# Swapping side chains on a minibinder for a hemerythrin-like domain

The target is a hemerythrin-like domain-containing protein from an uncultured Frankineae bacterium.

Target sequence: MNAGRAGQGSAVADFDITVLIRSEHDAFRRAFTEIEQLTDKQELTTRWRELSDQLEVHAAGEEQVFYPELLHEVDDSEGDTEHAVKDHNEIRETTRKVDDHEVGSDAWWEAFREAREATVDHLGEEESDVLPPFQEEVSEDKRGELGMAWMKFLEDHESAKGLSRDEPDPKEYVEEHTG

Starting binder: MSEMERLVRDFRIESEAILQAIFDLAEESGSPELWKVYRDFDDEANEIQKILVKLLFKEEEANQ

Co-folded model of the target and the binder:
Amino acid sequence: MNAGRAGQGSAVADFDITVLIRSEHDAFRRAFTEIEQLTDKQELTTRWRELSDQLEVHAAGEEQVFYPELLHEVDDSEGDTEHAVKDHNEIRETTRKVDDHEVGSDAWWEAFREAREATVDHLGEEESDVLPPFQEEVSEDKRGELGMAWMKFLEDHESAKGLSRDEPDPKEYVEEHTG
Amino acid sequence: MSEMERLVRDFRIESEAILQAIFDLAEESGSPELWKVYRDFDDEANEIQKILVKLLFKEEEANQ
Repeated sequence: MNAGRAGQGSAVADFDITVLIRSEHDAFRRAFTEIEQLTDKQELTTRWRELSDQLEVHAAGEEQVFYPELLHEVDDSEGDTEHAVKDHNEIRETTRKVDDHEVGSDAWWEAFREAREATVDHLGEEESDVLPPFQEEVSEDKRGELGMAWMKFLEDHESAKGLSRDEPDPKEYVEEHTG
Repeated sequence: MSEMERLVRDFRIESEAILQAIFDLAEESGSPELWKVYRDFDDEANEIQKILVKLLFKEEEANQ
């Protein structure tokens, strides 16, 4: 029964791509902390694989759905986008390195902390330098349309299976999406 | 906003709030039991969200 408040706000704004991306960032931070609480090798293996998969899906989604619109809609966004793509490659490299070590070994944990640092640094930079200008300069309706596309991308890629883990050259990426 | 869009939005918002509360309690306490509750709830909420999003897109296809 609809006993709540009607017309509270635009439903499109609640599917705002910037809100959805921040929510995933929060989930990644929680996941890194949860993994640090684990000692069982099987649990570590399972949870790390899930997180690593979702980090790649998120990066791919940003590169396919979000960053092209960032470059198109937000003036002077090329430098921030180039930096973001470089950060994605660092995350790919550090997450891949974790898998080179025995799960739960000292070396595994050292590589894990490097991946966490690369990821958390990138999430914070994106939240401070990229998401607010997009929210300010791009209409609420457009951000909501992109939120639907974002959710569709995630539905189509419940895991990183089928996604290339190639590292795009950051300068070439920006050139290809700015014409 | 359609009823399905509202349900998808509302579930995401409410489940995230509950999930964050459980996370905060688990982190504050260090309780292995609360960490297990956190992960079980996170898994179930994610599965429900996937189903709701699939139903949303199925409804959109039917309305085109």

Every structure and binding effect here is computed, and none has been measured.

## 1. V53->L and F57->Y

What happens when the binder's second helix takes V53->L and F57->Y?

Result: The mutant is expected to be a much weaker binder, so the starting design remains the parent. L53 still touches target M151. But F57 lay against the target's M148, M151 and K152, whereas Y57 only grazes M151, and the binder shifts. A hydroxyl may suit this greasy patch poorly, though the swaps are not separated.

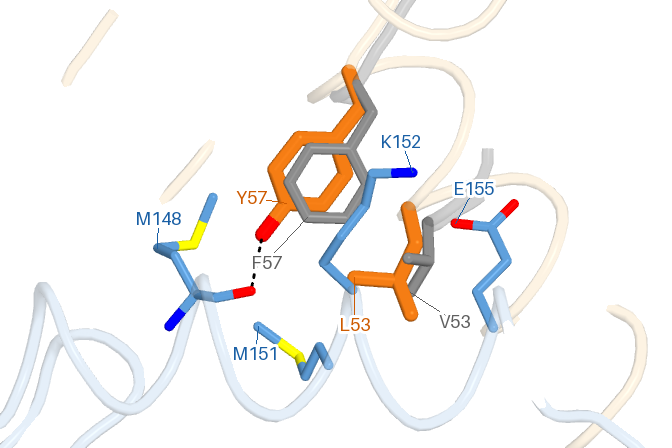
F57->Y and V53->L beside target M148, M151, K152 and E155, with old side chains gray, new ones orange and target residues blue. Here and below, any dashes link polar atoms that lie close in one sampled model; a bond that most other predictions lack is treated as absent in the text.

## 2. V8->L and E16->N

How does the first helix respond to V8->L and E16->N?

Result: Predicted affinity hardly moves, and the parent stays. L8 keeps target F15 and also reaches M151, which binder V53 releases. N16 trades a salt bridge with target R30 for a hydrogen bond to S23. Gains and losses may cancel.

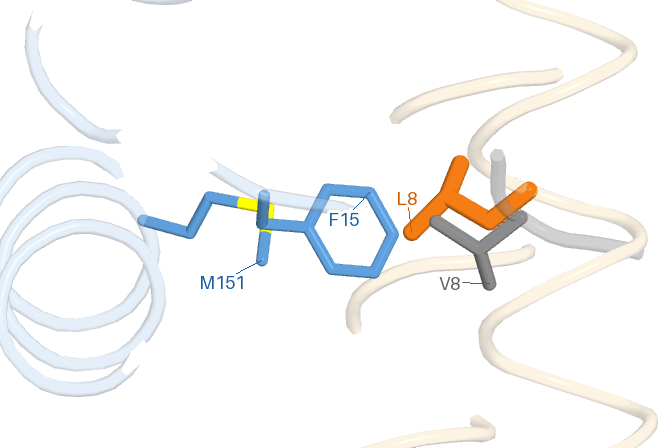
V8->L near target F15 and M151.

## 3. E5->A and E16->Q

What follows from removing two first-helix charges with E5->A and E16->Q?

Result: This mutant comes out ahead in the prediction and becomes the parent. A5 still rests on target F15, while Q16 holds R30 by a hydrogen bond instead of a salt bridge. Binder M1 gains target D14, and binder D42 pairs with target R47. Shedding negative charge may help against an acidic target, but neither swap can claim the credit alone.

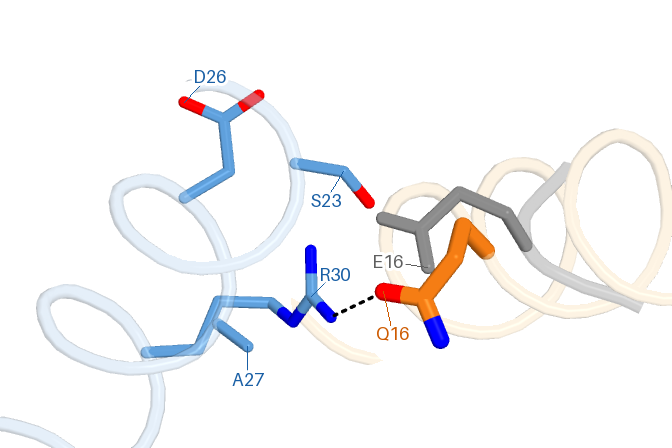
E16->Q among target S23, D26, A27 and R30.

## 4. Q16->E and E60->I

Does it matter if Q16->E restores a charge while E60->I removes one from the second helix?

Result: The prediction is about level, and neither swap is kept. E16 leaves target R30 to hydrogen-bond with S23, near the like-charged D26. I60 barely reaches target M148, which E60 lay against. This tie cautions against crediting the previous gain to Q16 alone.

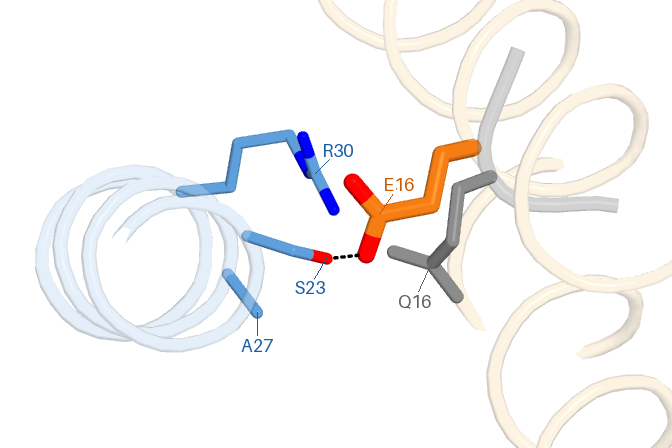
Q16->E near target S23, A27 and R30.

## 5. R9->L and F57->I

What do the aliphatic swaps R9->L and F57->I do, one in each helix?

Result: They are expected to reduce affinity, and both are dropped. L9 still touches target D14 and F15 but cannot form arginine's salt bridge with D14. I57 meets target K152 and E155, leaving M148 and M151 behind. Either loss could be responsible.

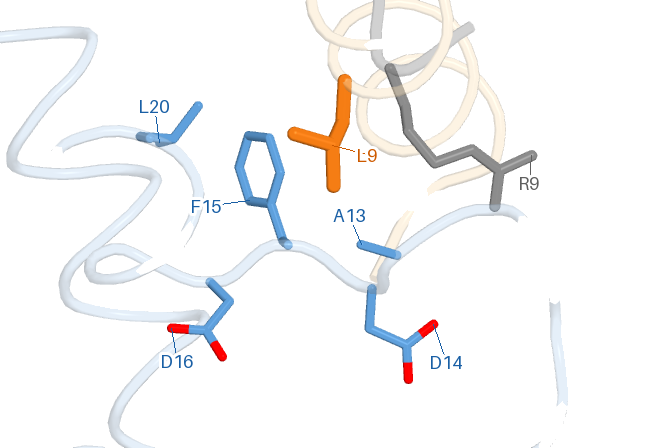
R9->L beside target D14, F15 and L20.

## 6. L19->F and F57->Y

How does the parent take L19->F in the first helix together with F57->Y?

Result: The mutant falls far behind in the prediction and is set aside. F19, like leucine, only brushes target R30. Y57 hydrogen-bonds to the backbone of target M148 and keeps K152, but no longer lies against either methionine. Tyrosine is common to both large setbacks, which suggests that this site favors nonpolar contact.

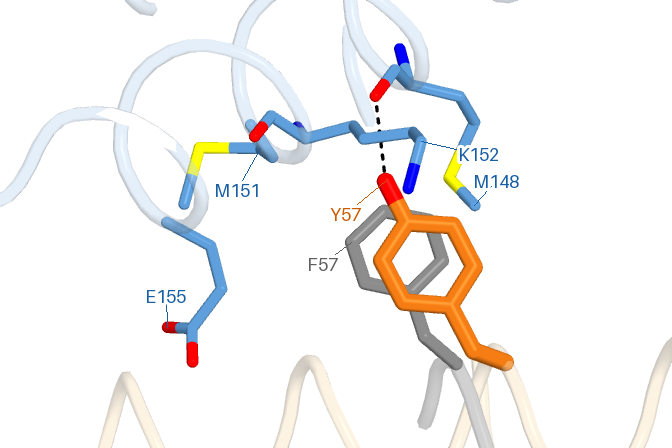
F57->Y facing target M148, M151, K152 and E155.

## 7. F23->Y and E60->D

What comes of adding a first-helix hydroxyl with F23->Y and shortening a side chain with E60->D?

Result: A weaker binder is expected, so the parent stands. Y23 stays against target R30 and T33 and adds a hydrogen bond to T33, while D60 loses hold of target M148. A new hydrogen bond need not repay the cost of stripping water from a hydroxyl, though the loss could come from either swap.

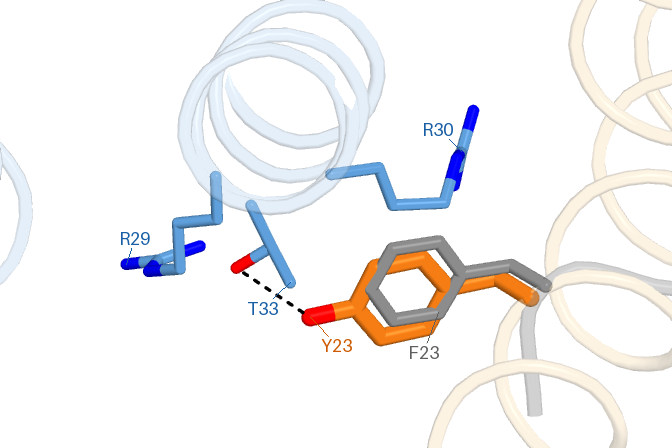
F23->Y beside target R29, R30 and T33.

## 8. M1->L and K54->R

Do the conservative swaps M1->L, at the binder's tip, and K54->R, in its second helix, register?

Result: Expected affinity is essentially unchanged, and the parent is retained. L1 keeps target A11 but loses D14. R54 turns a simple contact with target E155 into a salt bridge, while binder E47 approaches the like-charged target E158, possibly offsetting it.

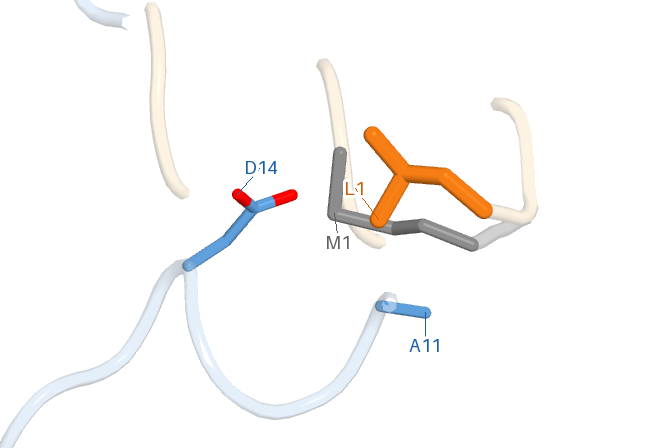
M1->L near target A11 and D14.

## 9. W35->F and E60->I

What if the second helix receives W35->F and E60->I?

Result: The two designs roughly tie in the prediction, and the parent stays. The smaller F35 keeps target Q37 but loses E34, and I60 again only skims M148. Neither lost contact appears essential.

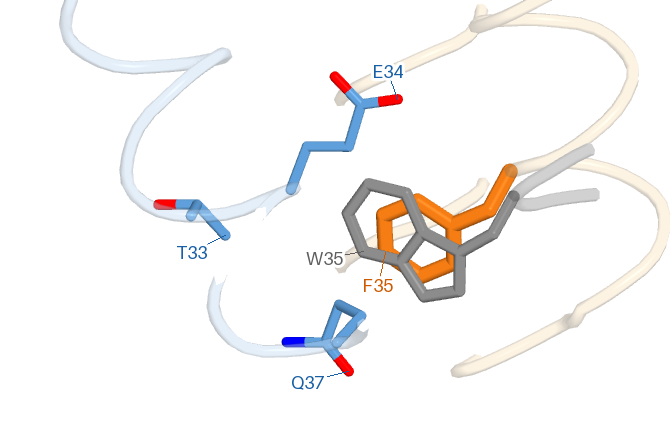
W35->F near target T33, E34 and Q37.

## 10. R12->H and F23->I

What is the effect of smaller side chains in the first helix, R12->H and F23->I?

Result: The pair is expected to enhance affinity, and this mutant becomes the parent. R12 lay on target L20, whereas H12 sits against S23 and hydrogen-bonds to it. I23 keeps phenylalanine's contacts with target R30 and T33. Binder L19 now settles on R30, and binder E27 and W35 reach T33. Less bulk may let the helix seat more closely, though the swaps' separate shares are unknown.

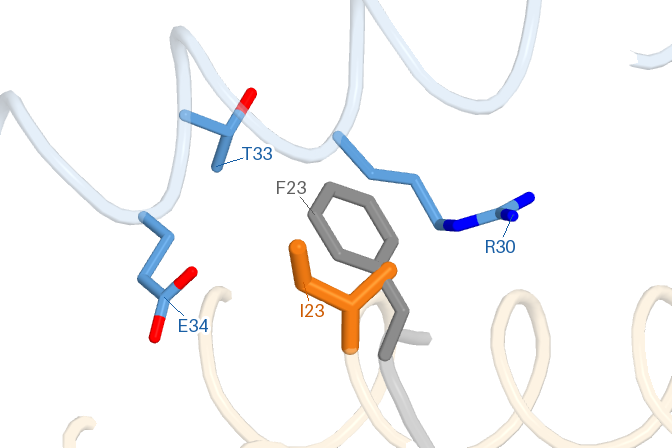
F23->I beside target R30, T33 and E34.

## 11. M1->S and A5->T

How do the small polar swaps M1->S and A5->T fare near the binder's N-terminus?

Result: They make little predicted difference and are not carried forward. S1 lets go of target D14, while T5 picks it up and keeps A11 and F15. One position may be covering for the other.

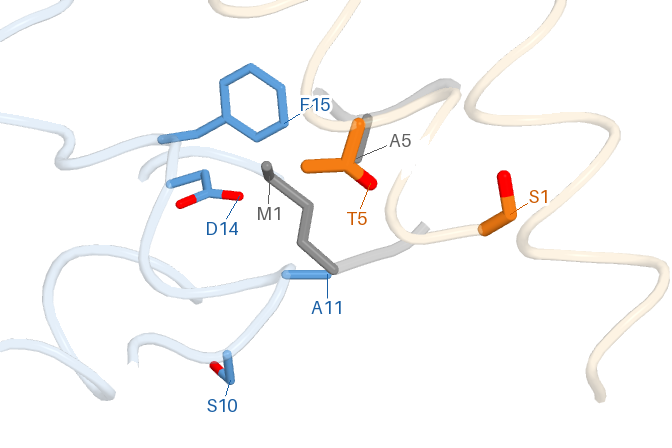
A5->T and M1->S near target A11, D14 and F15.

## 12. L19->E and F57->R

What happens when L19->E and F57->R put charges in place of nonpolar side chains?

Result: Expected affinity drops sharply, and the parent remains. E19 forms a salt bridge with target R30, and R57 forms one with E155. However, R57 abandons target M148 and M151 and sits near the positive K152. The ion pairs seem a poor exchange for covering the methionines.

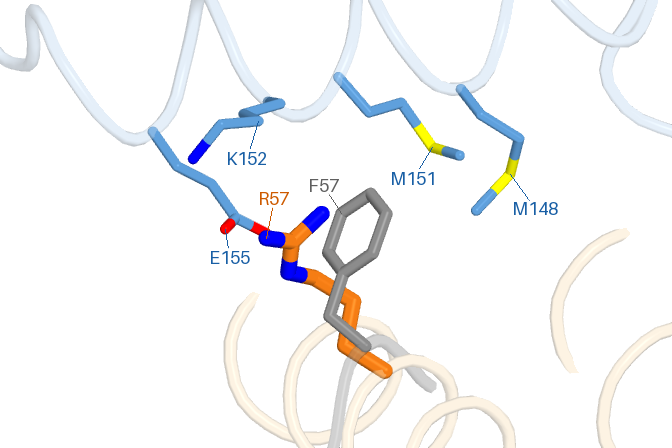
F57->R facing target M148, M151, K152 and E155.

## 13. Q16->P and W35->F

Where do Q16->P and W35->F, one in each helix, leave the design?

Result: It comes out far behind in the prediction and is discarded. P16 loses the hydrogen bond to target R30, and binder H12 loses its bond to target S23. F35 keeps Q37 but gives up T33 and E34. Since W35->F was tolerated in an earlier parent, the likelier cause is proline, which lacks the backbone NH a helix needs.

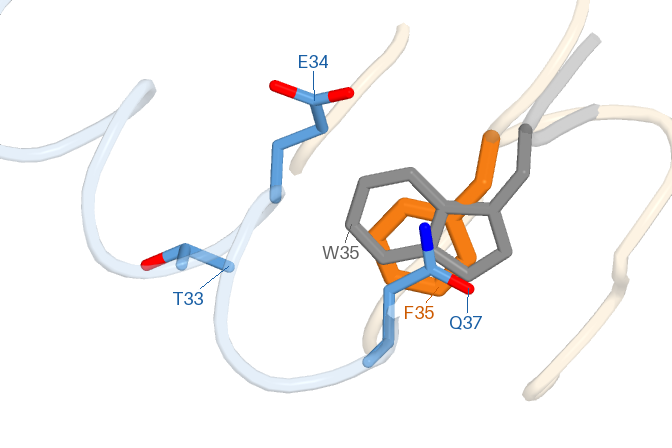
W35->F beside target T33, E34 and Q37.

## 14. M1->Q and W35->L

What changes with M1->Q and with W35->L, which removes the ring altogether?

Result: The mutant is expected to bind about as well as the parent, which stays. Q1 touches target D14 as methionine did. L35 keeps target E34 and Q37 while losing T33, so an aromatic ring seems optional here.

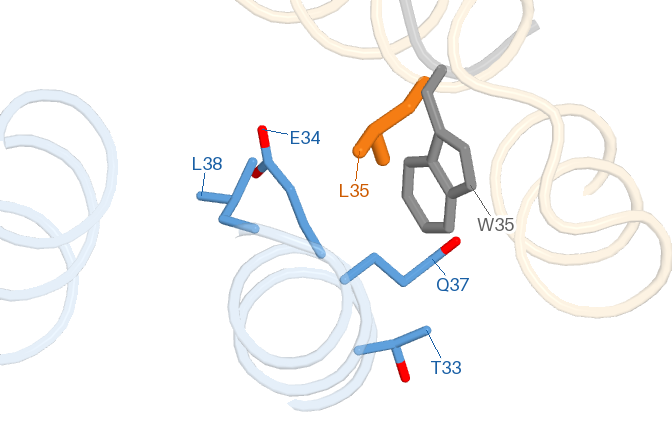
W35->L among target T33, E34, Q37 and L38.

## 15. A5->E and Y38->P

What follows when A5->E restores the original glutamate and Y38->P alters the second helix?

Result: A far weaker binder is expected, and the swaps are dropped. A5 touched target A11 and F15, and Y38 lay on R30 and E34, but the mutant has no reliable placement from which to read new contacts. The starting design docked with E5, so helix disruption by proline is the likelier explanation.

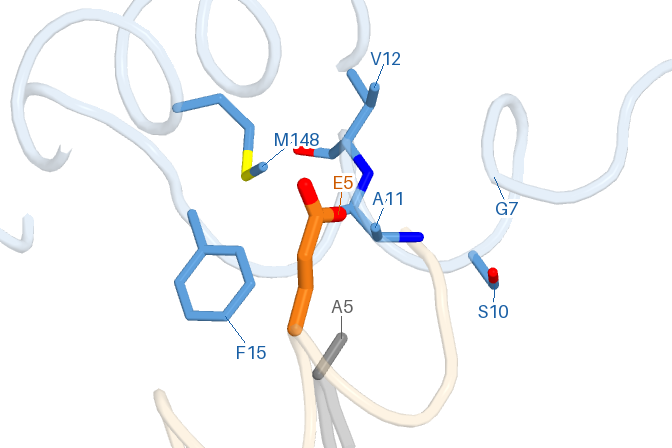
A5->E near target A11, V12 and F15, with the mutant laid onto the parent's pose.

## 16. L19->I and E27->K

How does the first helix handle L19->I alongside the charge reversal E27->K?

Result: Neither design pulls ahead in the prediction, so the parent holds. I19 still leans on target R30, and K27 on T33. Threonine is uncharged, which may be why either sign is tolerated beside it.

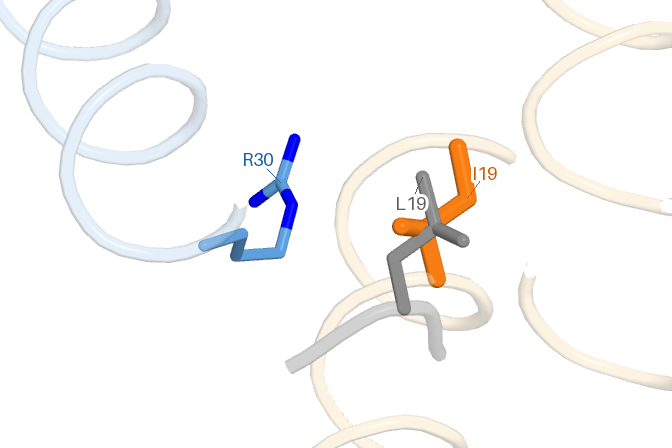
L19->I beside target R30.

## 17. L19->E and R39->Q

What does L19->E do when paired with R39->Q in the second helix?

Result: The combination is expected to reduce affinity and is not kept. E19 again forms a salt bridge with target R30. Q39 escapes the like-charged target R47, but replaces arginine's salt bridge to E34 with a hydrogen bond. That trade may be costly, or position 19 may prefer a nonpolar side chain, since both E19 mutants fall behind.

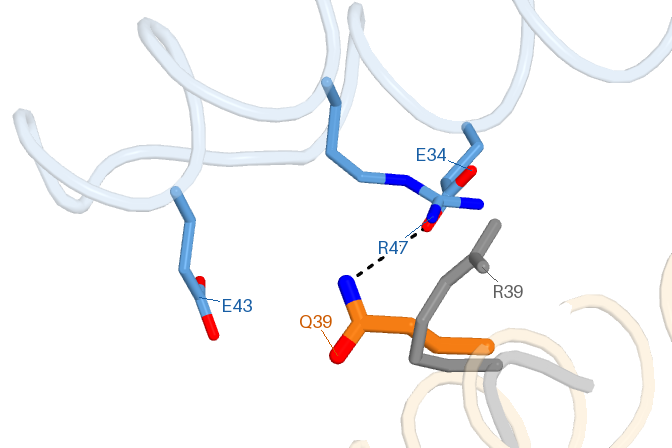
R39->Q near target E34, E43 and R47.

## What this target wants

The best design is mutant 10, carrying E5->A, R12->H, E16->Q and F23->I. It comes out far ahead of the start in the prediction, with a confidently modelled interface.

Final binder: MSEMARLVRDFHIESQAILQAIIDLAEESGSPELWKVYRDFDDEANEIQKILVKLLFKEEEANQ

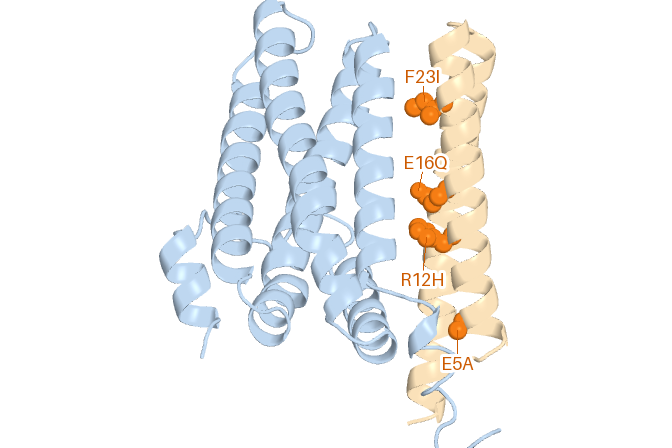
The final complex, with the target pale blue, the binder pale orange and side chains that differ from the start as orange spheres.

The predictions favor keeping binder F57 against the target's M148, M151 and K152, since every mutant replacing it falls behind. Around target R30 and T33, they favor aliphatic side chains at binder positions 19 and 23, with Q16 and Q20 supplying hydrogen bonds and Y38 lying across R30 and E34. Binder H12 bonds to target S23, while the nonpolar A5 and V8 cover target F15.

The favored design also keeps salt bridges from binder R9, R39 and D43 to target D14, E34 and R47, respectively. Binder positions 1, 27, 35 and 54 look more forgiving.

Because the swaps come in pairs, each preference is an inference. With that caution, the predictions argue against proline within either helix, and against giving up nonpolar contact merely to gain a hydrogen bond or salt bridge.